The target is a glutaredoxin family protein from a Planctomycetota bacterium.

Target sequence: MIPQTVAGVLYSRRGCHLCEQAEDLVAVLMPAVVIRDVDAEPATRMRYGDRVPVLEVDGAVVMEGRFDERALAAWLAVRTTTRG

Starting minibinder sequence: GLRRLMRRLERLLAELEFLKRVSIAEYARRGINLAGTGVEVWIRAFELAKERYRAFREKIAKAKKTKKAREELKREAERLIRFAGLILRVAAAQ

Co-folded model of the target and the binder:
């Protein structure tokens, strides 16, 4: 499993256990992902507030809610192979 | 208890420190720059883990001696153990 420089946004909220898990996972596997407070803007709160944590890459939701290490690693492996 | 969790965490961090030294030495031997590699990425995560560990030690030192406080510290120790374990799995795959 190889960490990647894939850029993206993880929408998160303080005090959320699932968010803590997702934050830790992306900190190791996707260090170019920016963690953003889902409540910081009305638009993101409306769109993702009930769904956090939400990982968005290239405008698409890659994973949300319960983050699975194996599933994310598999997604990264396929993406890296197909994009370069 | 918390003492056992802290010993487990410290063993994981010690193993990661060893792997960091070995990895750096291997890249130096091969003449390969760490910049932009998966090795650099997991080492950066390990530095973050060490910073979190130091902050957590300070938190333990200041914590109230209640059962509730102790259980919260155990949960936090378990999170750090999982974080260090993830880094170790990544490091081992390099």
């Amino acid at each position: 499993m190889i960490p990647q420089t894939v850029a993206g946004v993880l929408y998160s909220r303080r005090g959320c256990h699932l968010c803590e898990q997702a934050e830790d996972l992306v900190a190791v596997l996707m260090p170019a992902v920016v963690i953003r407070d889902v409540d910081a803007e009305p638009a993101t709160r409306m769109r993702y507030g009930d769904r956090v944590p939400v990982l968005e890459v290239d405008g698409a939701v890659v994973m949300e809610g319960r983050f699975d290490e194996r599933a994310l690693a598999a997604w990264l492996a396929v993406r890296t192979t197909t994009r370069g | 208890g918390l003492r056992r969790l802290m010993r487990r965490l410290e063993r994981l961090l010690a193993e990661l420190e060893f792997l960091k030294r070995v990895s750096i030495a291997e890249y130096a031997r091969r003449g390969i720059n760490l910049a932009g590699t998966g090795v650099e990425v997991w080492i950066r995560a390990f530095e973050l883990a060490k910073e979190r560990y130091r902050a957590f030690r300070e938190k333990i030192a200041k914590a109230k001696k209640t059962k509730k406080a102790r259980e919260e510290l155990k949960r936090e120790a378990e999170r750090l153990i999982r974080f260090a374990g993830l880094i170790l799995r990544v490091a081992a795959a390099q």

All structures and outcomes below are predictions from a structural model, and none has been checked by experiment.

The first candidate is p.Arg52Glu/p.Arg89Lys. Both binder arginines form salt bridges, Arg52 on helix 2 with target Asp24, and Arg89 on helix 3 with target Glu69. Predicted affinity decreases sharply, so the starting design remains the baseline. The edited binder cannot be placed on the target with confidence. Lysine keeps the positive charge at 89, but glutamate at 52 would face another acid, so repulsion is a plausible cause, although the two edits are not separated.

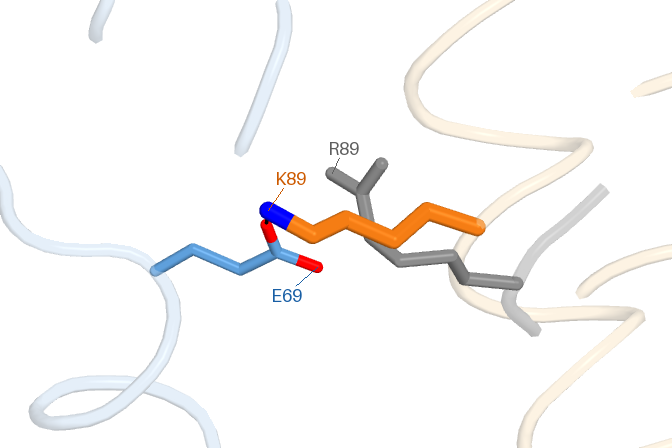
The p.Arg89Lys edit beside target Glu69, with the old side chain in gray, the new one in orange and the target in blue. Here and below, any dashes link polar atoms that lie close in one sampled model; the text goes by what most predictions agree on, which may be fewer bonds.

Next comes p.Arg79His/p.Leu86Arg, both on helix 3. Binder Arg79 lies against target Glu20 and forms salt bridges with Glu20 and Asp24, while binder Leu86 rests on target Leu25, Val28 and Glu69. The result is a large decrease in predicted affinity, and no reliable binding mode emerges. Histidine is shorter than arginine and mostly neutral, so it probably cannot maintain the bridges, and Arg86 would bring a charge onto a largely hydrophobic patch.

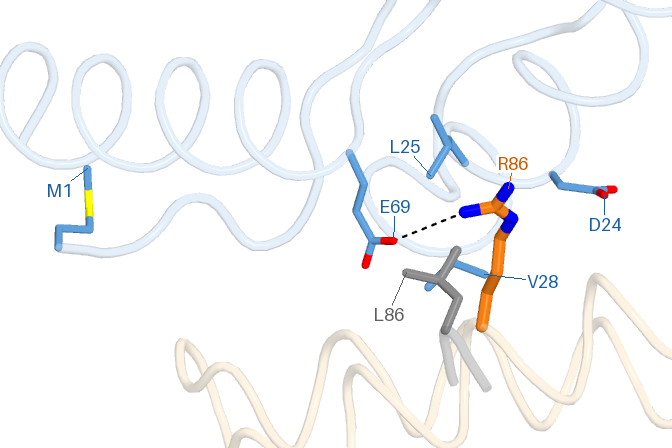
The p.Leu86Arg edit with target Met1, Asp24, Leu25, Val28 and Glu69.

In p.Arg75Leu/p.Arg79Gln, the same bridging Arg79 is replaced along with its helix 3 neighbor Arg75, which has no stable target contact in this baseline. Predicted affinity again decreases steeply, and the model finds no convincing complex. Both edits remove positive charge near the target's acidic Glu20 and Asp24, which likely weakens the attraction there.

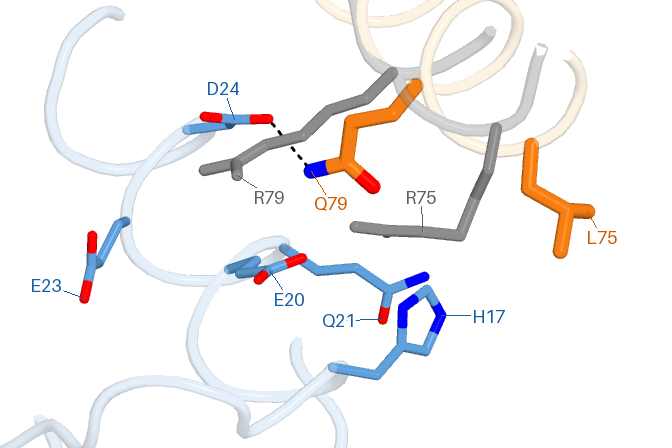
The p.Arg75Leu/p.Arg79Gln edits with target His17, Glu20, Gln21, Glu23 and Asp24.

The candidate p.Phe83Leu/p.Leu86Val changes two hydrophobic residues on helix 3. Phe83 covers target Asp24, Ala27 and Val28, and Leu86 meets target Leu25, Val28 and Glu69. Here predicted affinity decreases by a wide margin. Val86 keeps the same partners and binder Arg79 gains packing against target Asp24, but Leu83 only grazes Asp24 and Val28. That suggests the broad aromatic ring is missed, though the smaller side chain at 86 may contribute.

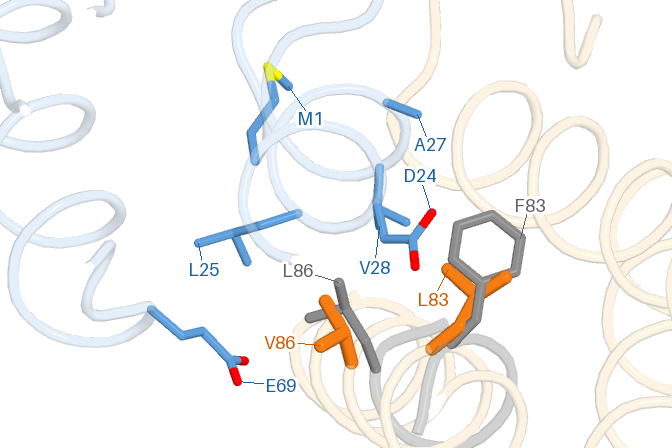
The p.Phe83Leu/p.Leu86Val edits against target Asp24, Leu25, Ala27, Val28 and Glu69.

With p.Leu48Tyr/p.Ile87Met, the edits fall on helix 2, where Leu48 just brushes target Ala27, and helix 3, where Ile87 sits against target Val28. A large decrease in predicted affinity follows. There is no trustworthy placement of the binder, so contacts cannot explain it. A bulky tyrosine or a longer, flexible methionine might upset the fit of the helices over the target.

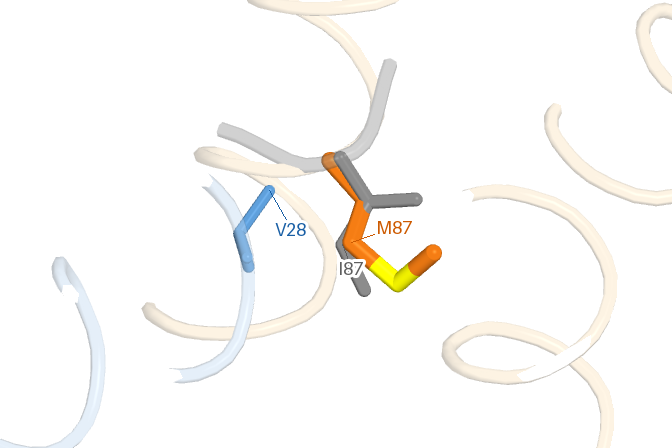
The p.Ile87Met edit next to target Val28.

Both edits in p.Val41Leu/p.Phe46Tyr are on helix 2. Val41 touches target Pro31, and Phe46 makes no consistent target contact. Predicted affinity increases, and this candidate becomes the baseline, carrying both edits forward. Leu41 keeps Pro31 and also reaches Pro3, Gln4 and Thr5 in the target's N-terminal loop, while binder Val90 gains contact with target Met1. Tyr46 stays off the interface. The longer reach of leucine is the likeliest explanation, but an indirect effect of the tyrosine cannot be excluded.

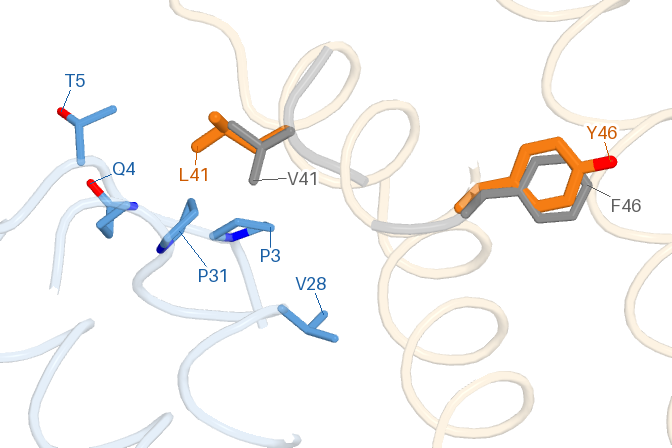
The p.Val41Leu/p.Phe46Tyr edits with target Pro3, Gln4, Thr5, Val28 and Pro31.

On that baseline, p.Ala45Tyr/p.Leu86Lys alters two residues that share target Val28: Ala45 on helix 2, and Leu86, which also meets target Leu25 and Glu69. Predicted affinity decreases greatly, with no dependable model of the complex. Tyrosine may be too large for the space alanine occupies. Lysine could in principle pair with Glu69, but burying its charge beside Leu25 and Val28 would probably be costly.

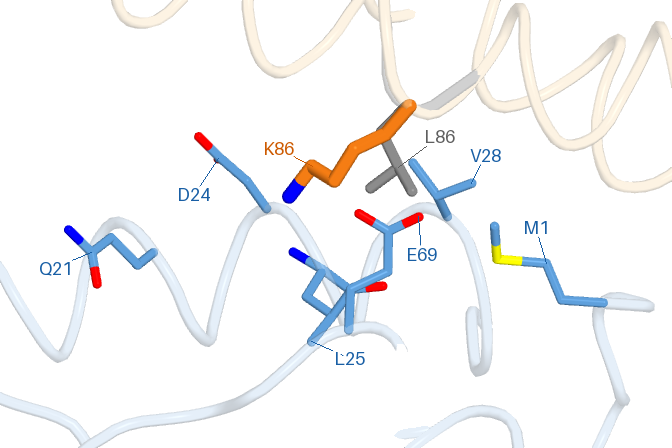
The p.Leu86Lys edit, laid onto the baseline's pose, near target Asp24, Leu25, Val28 and Glu69.

Toward the end of helix 3 is p.Val90Ile/p.Ala93Gly. Val90 contacts target Met1, Pro3 and Val28, and Ala93 lightly touches Met1. This pair decreases predicted affinity and is not kept. Ile90 retains Pro3 and Val28 but trades Met1 for target Leu29, and Gly93 has no lasting contact. Binder Gln94 also loses its hydrogen bond to the Met1 backbone, although binder Arg79 gains a salt bridge with target Glu23. The binder's tip seems to release Met1, perhaps because glycine loosens the helix or isoleucine shifts the packing.

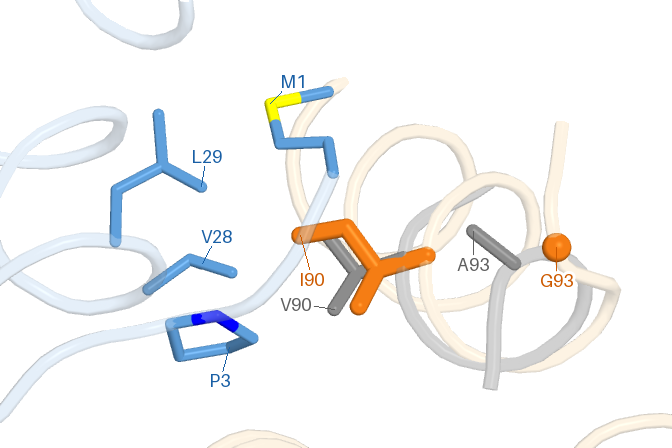
The p.Val90Ile/p.Ala93Gly edits with target Met1, Pro3, Val28 and Leu29.

Back on helix 2, p.Gly38Trp/p.Leu41Ile replaces a glycine that skims target Ile2 and Pro3, and the leucine that spans target Pro3, Gln4, Thr5 and Pro31. Predicted affinity decreases. Trp38 settles on Pro3, but Ile41 holds only Pro3 and Pro31. Binder Val90 loses target Met1 and Pro3, and the hydrogen bond from binder Gln94 to Met1 disappears. Isoleucine branches closer to the backbone and may lack leucine's reach, while the tryptophan may displace the target's loop.

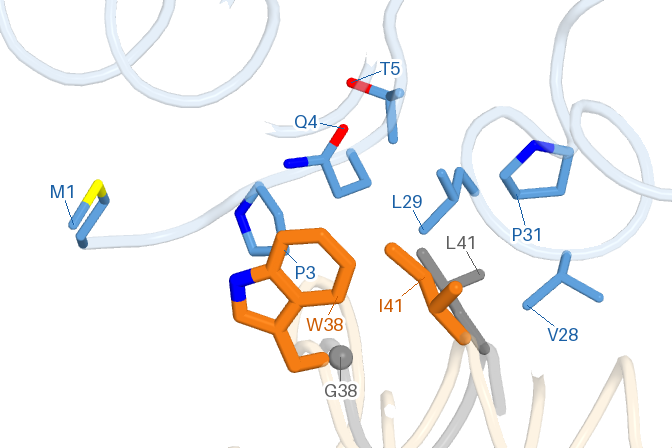
The p.Gly38Trp/p.Leu41Ile edits near target Met1, Pro3, Gln4, Thr5 and Pro31.

In p.Ala45Met/p.Val90Tyr, both original residues lean on target Val28, and Val90 also meets target Met1 and Pro3. Predicted affinity decreases heavily, and the binder's position becomes uncertain. Both replacements are much larger, so crowding around Val28 is a reasonable guess.

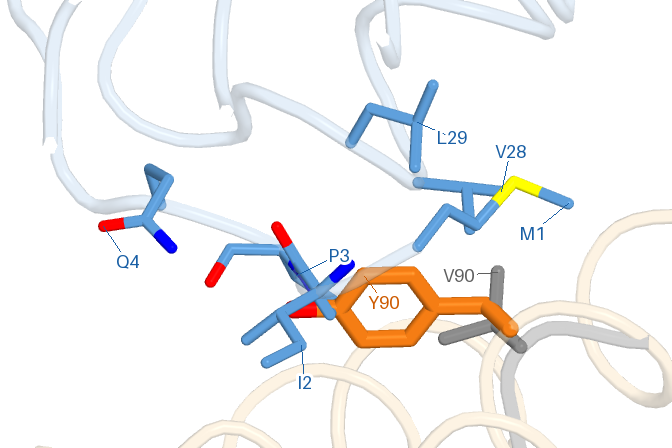
The p.Val90Tyr edit, laid onto the baseline's pose, with target Met1, Pro3, Val28 and Leu29.

The candidate p.Leu41Ala/p.Leu86Ile edits Leu41, which lies on target Pro3, Gln4, Thr5 and Pro31, and Leu86, whose target partners are Leu25, Val28 and Glu69. The outcome is a decrease in predicted affinity. Ala41 no longer engages the target consistently, whereas Ile86 keeps Leu25 and Val28 and gives up Glu69. The lost packing at 41 looks like the larger cost, since a methyl group can hardly span the target's loops.

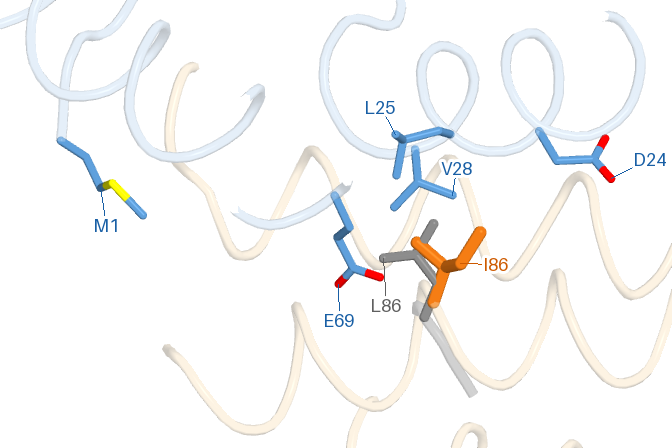
The p.Leu86Ile edit with target Met1, Asp24, Leu25, Val28 and Glu69.

Next is p.Arg75Tyr/p.Phe83Trp. In the current baseline, Arg75 forms a salt bridge with target Glu20, and Phe83 covers target Asp24, Ala27 and Val28. Predicted affinity decreases sharply. Tyr75 lies against target His17 and hydrogen bonds to Glu20. Trp83 contacts Asp24 and Val28 and hydrogen bonds to the Asp24 backbone, but misses Ala27. The new hydrogen bonds apparently do not make up for a lost charge pair and a differently fitting ring.

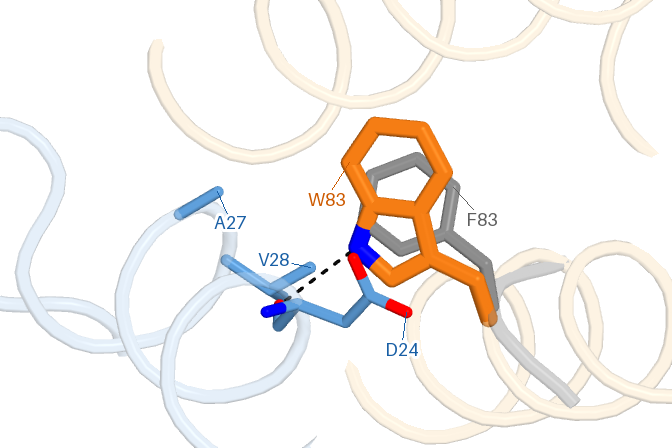
The p.Phe83Trp edit over target Asp24, Ala27 and Val28.

With p.Arg75Ala/p.Arg89Tyr, the edited arginines are those paired with target Glu20 and Glu69, respectively. There is a large decrease in predicted affinity, and no well-defined complex. Neither replacement is charged, so helix 3 plausibly loses electrostatic anchors on both sides of its hydrophobic contacts.

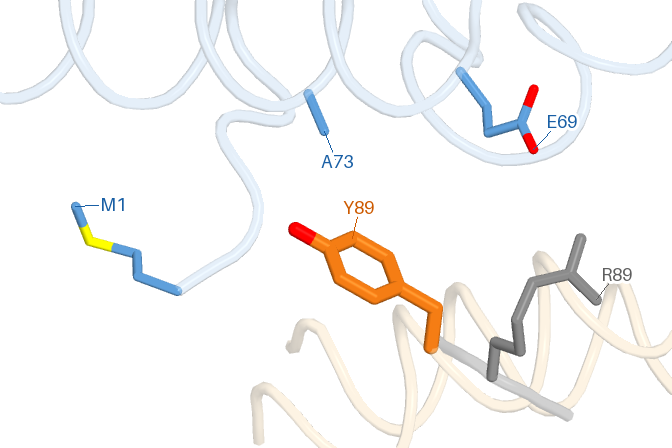
The p.Arg89Tyr edit near target Met1, Glu69 and Ala73.

The pair p.Glu78Arg/p.Leu86Ile is also on helix 3. Glu78 has no persistent target contact, and Leu86 sits on target Leu25, Val28 and Glu69. Predicted affinity increases, and both edits join the baseline. Ile86 now contacts target Asp24, Leu25 and Val28, while binder Arg79 adds a salt bridge with target Glu23 and packing against Asp24. Arg78 makes no regular contact, but its charge may suit the acidic target helix at a distance. Isoleucine may also fit better, provided Leu41 is kept, though neither edit is tested alone.

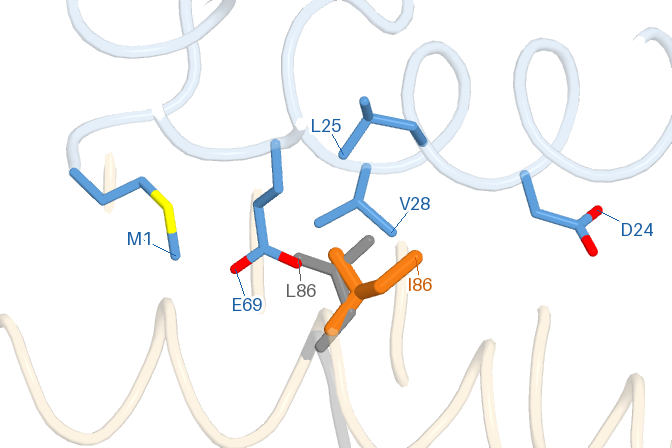
The p.Leu86Ile edit among target Met1, Asp24, Leu25, Val28 and Glu69.

In p.Arg79Gln/p.Ile86Leu, Arg79 starts out bridging target Glu20, Glu23 and Asp24, and Ile86 touching target Asp24, Leu25 and Val28. Predicted affinity decreases greatly. Gln79 manages only a hydrogen bond to Asp24, while Leu86 returns to its earlier partners. Binder Leu41 loses target Gln4 and Thr5, and binder Phe83 loses target Ala27. Since earlier baselines accommodate Leu86, the missing salt bridges are the more likely cause.

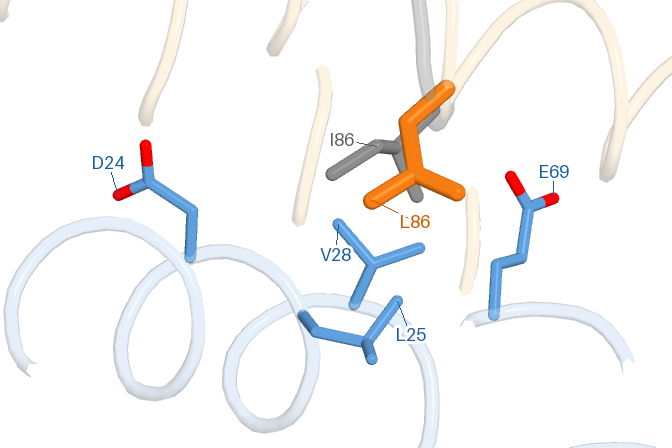
The p.Ile86Leu edit with target Asp24, Leu25, Val28 and Glu69.

The candidate p.Arg82Leu/p.Phe83Ile changes neighbors on helix 3. Arg82 only brushes target Gln21, while Phe83 lies across target Asp24, Ala27 and Val28. A steep decrease in predicted affinity results, with no credible placement on the target. Isoleucine probably cannot reproduce the ring's flat surface, and losing a positive charge may add to the cost.

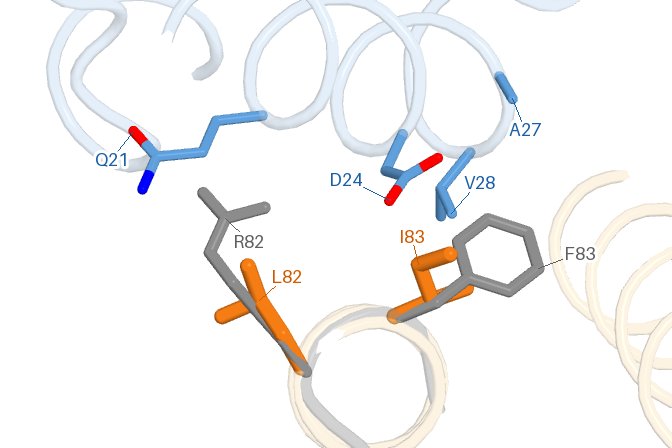
The p.Arg82Leu/p.Phe83Ile edits, laid onto the baseline's pose, with target Gln21, Asp24, Ala27 and Val28.

In p.Phe83Met/p.Ile86Arg, both original residues contact target Asp24 and Val28, with Phe83 also on target Ala27 and Ile86 on target Leu25. Predicted affinity decreases strongly, and the model cannot settle on a bound arrangement. Removing the ring while adding a charge likely disrupts the hydrophobic center of the interface.

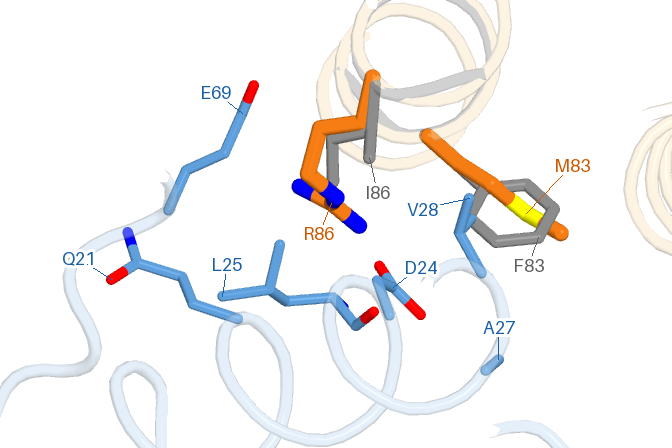
The p.Phe83Met/p.Ile86Arg edits, laid onto the baseline's pose, near target Asp24, Leu25, Ala27, Val28 and Glu69.

With p.Arg79Gln/p.Phe83Thr, the edits replace the arginine bridging target Glu20, Glu23 and Asp24 and the ring covering target Asp24, Ala27 and Val28. The decrease in predicted affinity is large, and the binder has no reliable placement. These smaller, neutral side chains presumably supply neither the charge pairing nor the packing.

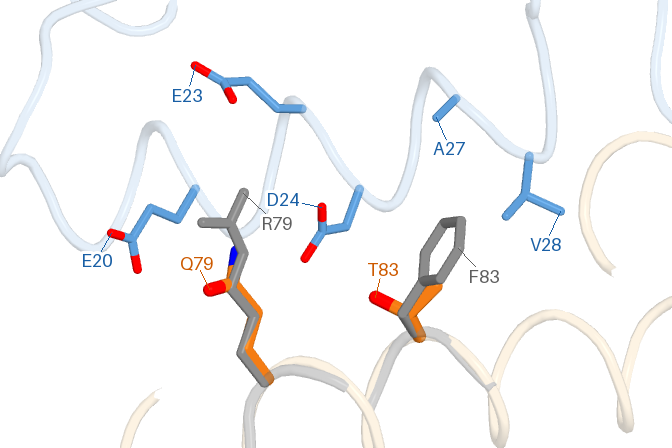
The p.Arg79Gln/p.Phe83Thr edits, laid onto the baseline's pose, with target Glu20, Glu23, Asp24, Ala27 and Val28.

The best design overall is p.Val41Leu/p.Phe46Tyr/p.Glu78Arg/p.Leu86Ile, with a confidently modelled interface and a large increase in predicted affinity over the start.

Final sequence: GLRRLMRRLERLLAELEFLKRVSIAEYARRGINLAGTGVELWIRAYELAKERYRAFREKIAKAKKTKKAREELKREARRLIRFAGIILRVAAAQ

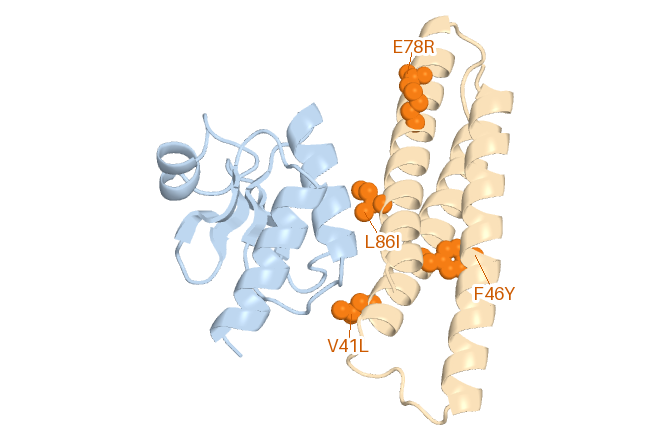
The whole final complex, with the target in pale blue, the binder in pale orange and the side chains that differ from the start as orange spheres.

The predictions favor a closely fitted hydrophobic center around target Val28, built from the binder's Phe83, an aliphatic residue such as isoleucine at 86, Ile87 and a small Ala45. Beside it, they favor binder Leu41 reaching the target's Pro3 to Thr5 and Pro31, with binder Val90 and Gln94 holding target Met1.

Around that center, the predictions favor positive charge: binder Arg79 facing target Glu20, Glu23 and Asp24, supported by binder Arg52, Arg75 and Arg89 opposite target Asp24, Glu20 and Glu69, respectively. They disfavor removing those charges, replacing Phe83, placing a positive charge at 86, shortening Leu41 or adding bulk at 45 and 90. Because every candidate pairs two edits, these preferences are inferences, best supported at the repeatedly edited positions 79, 83 and 86.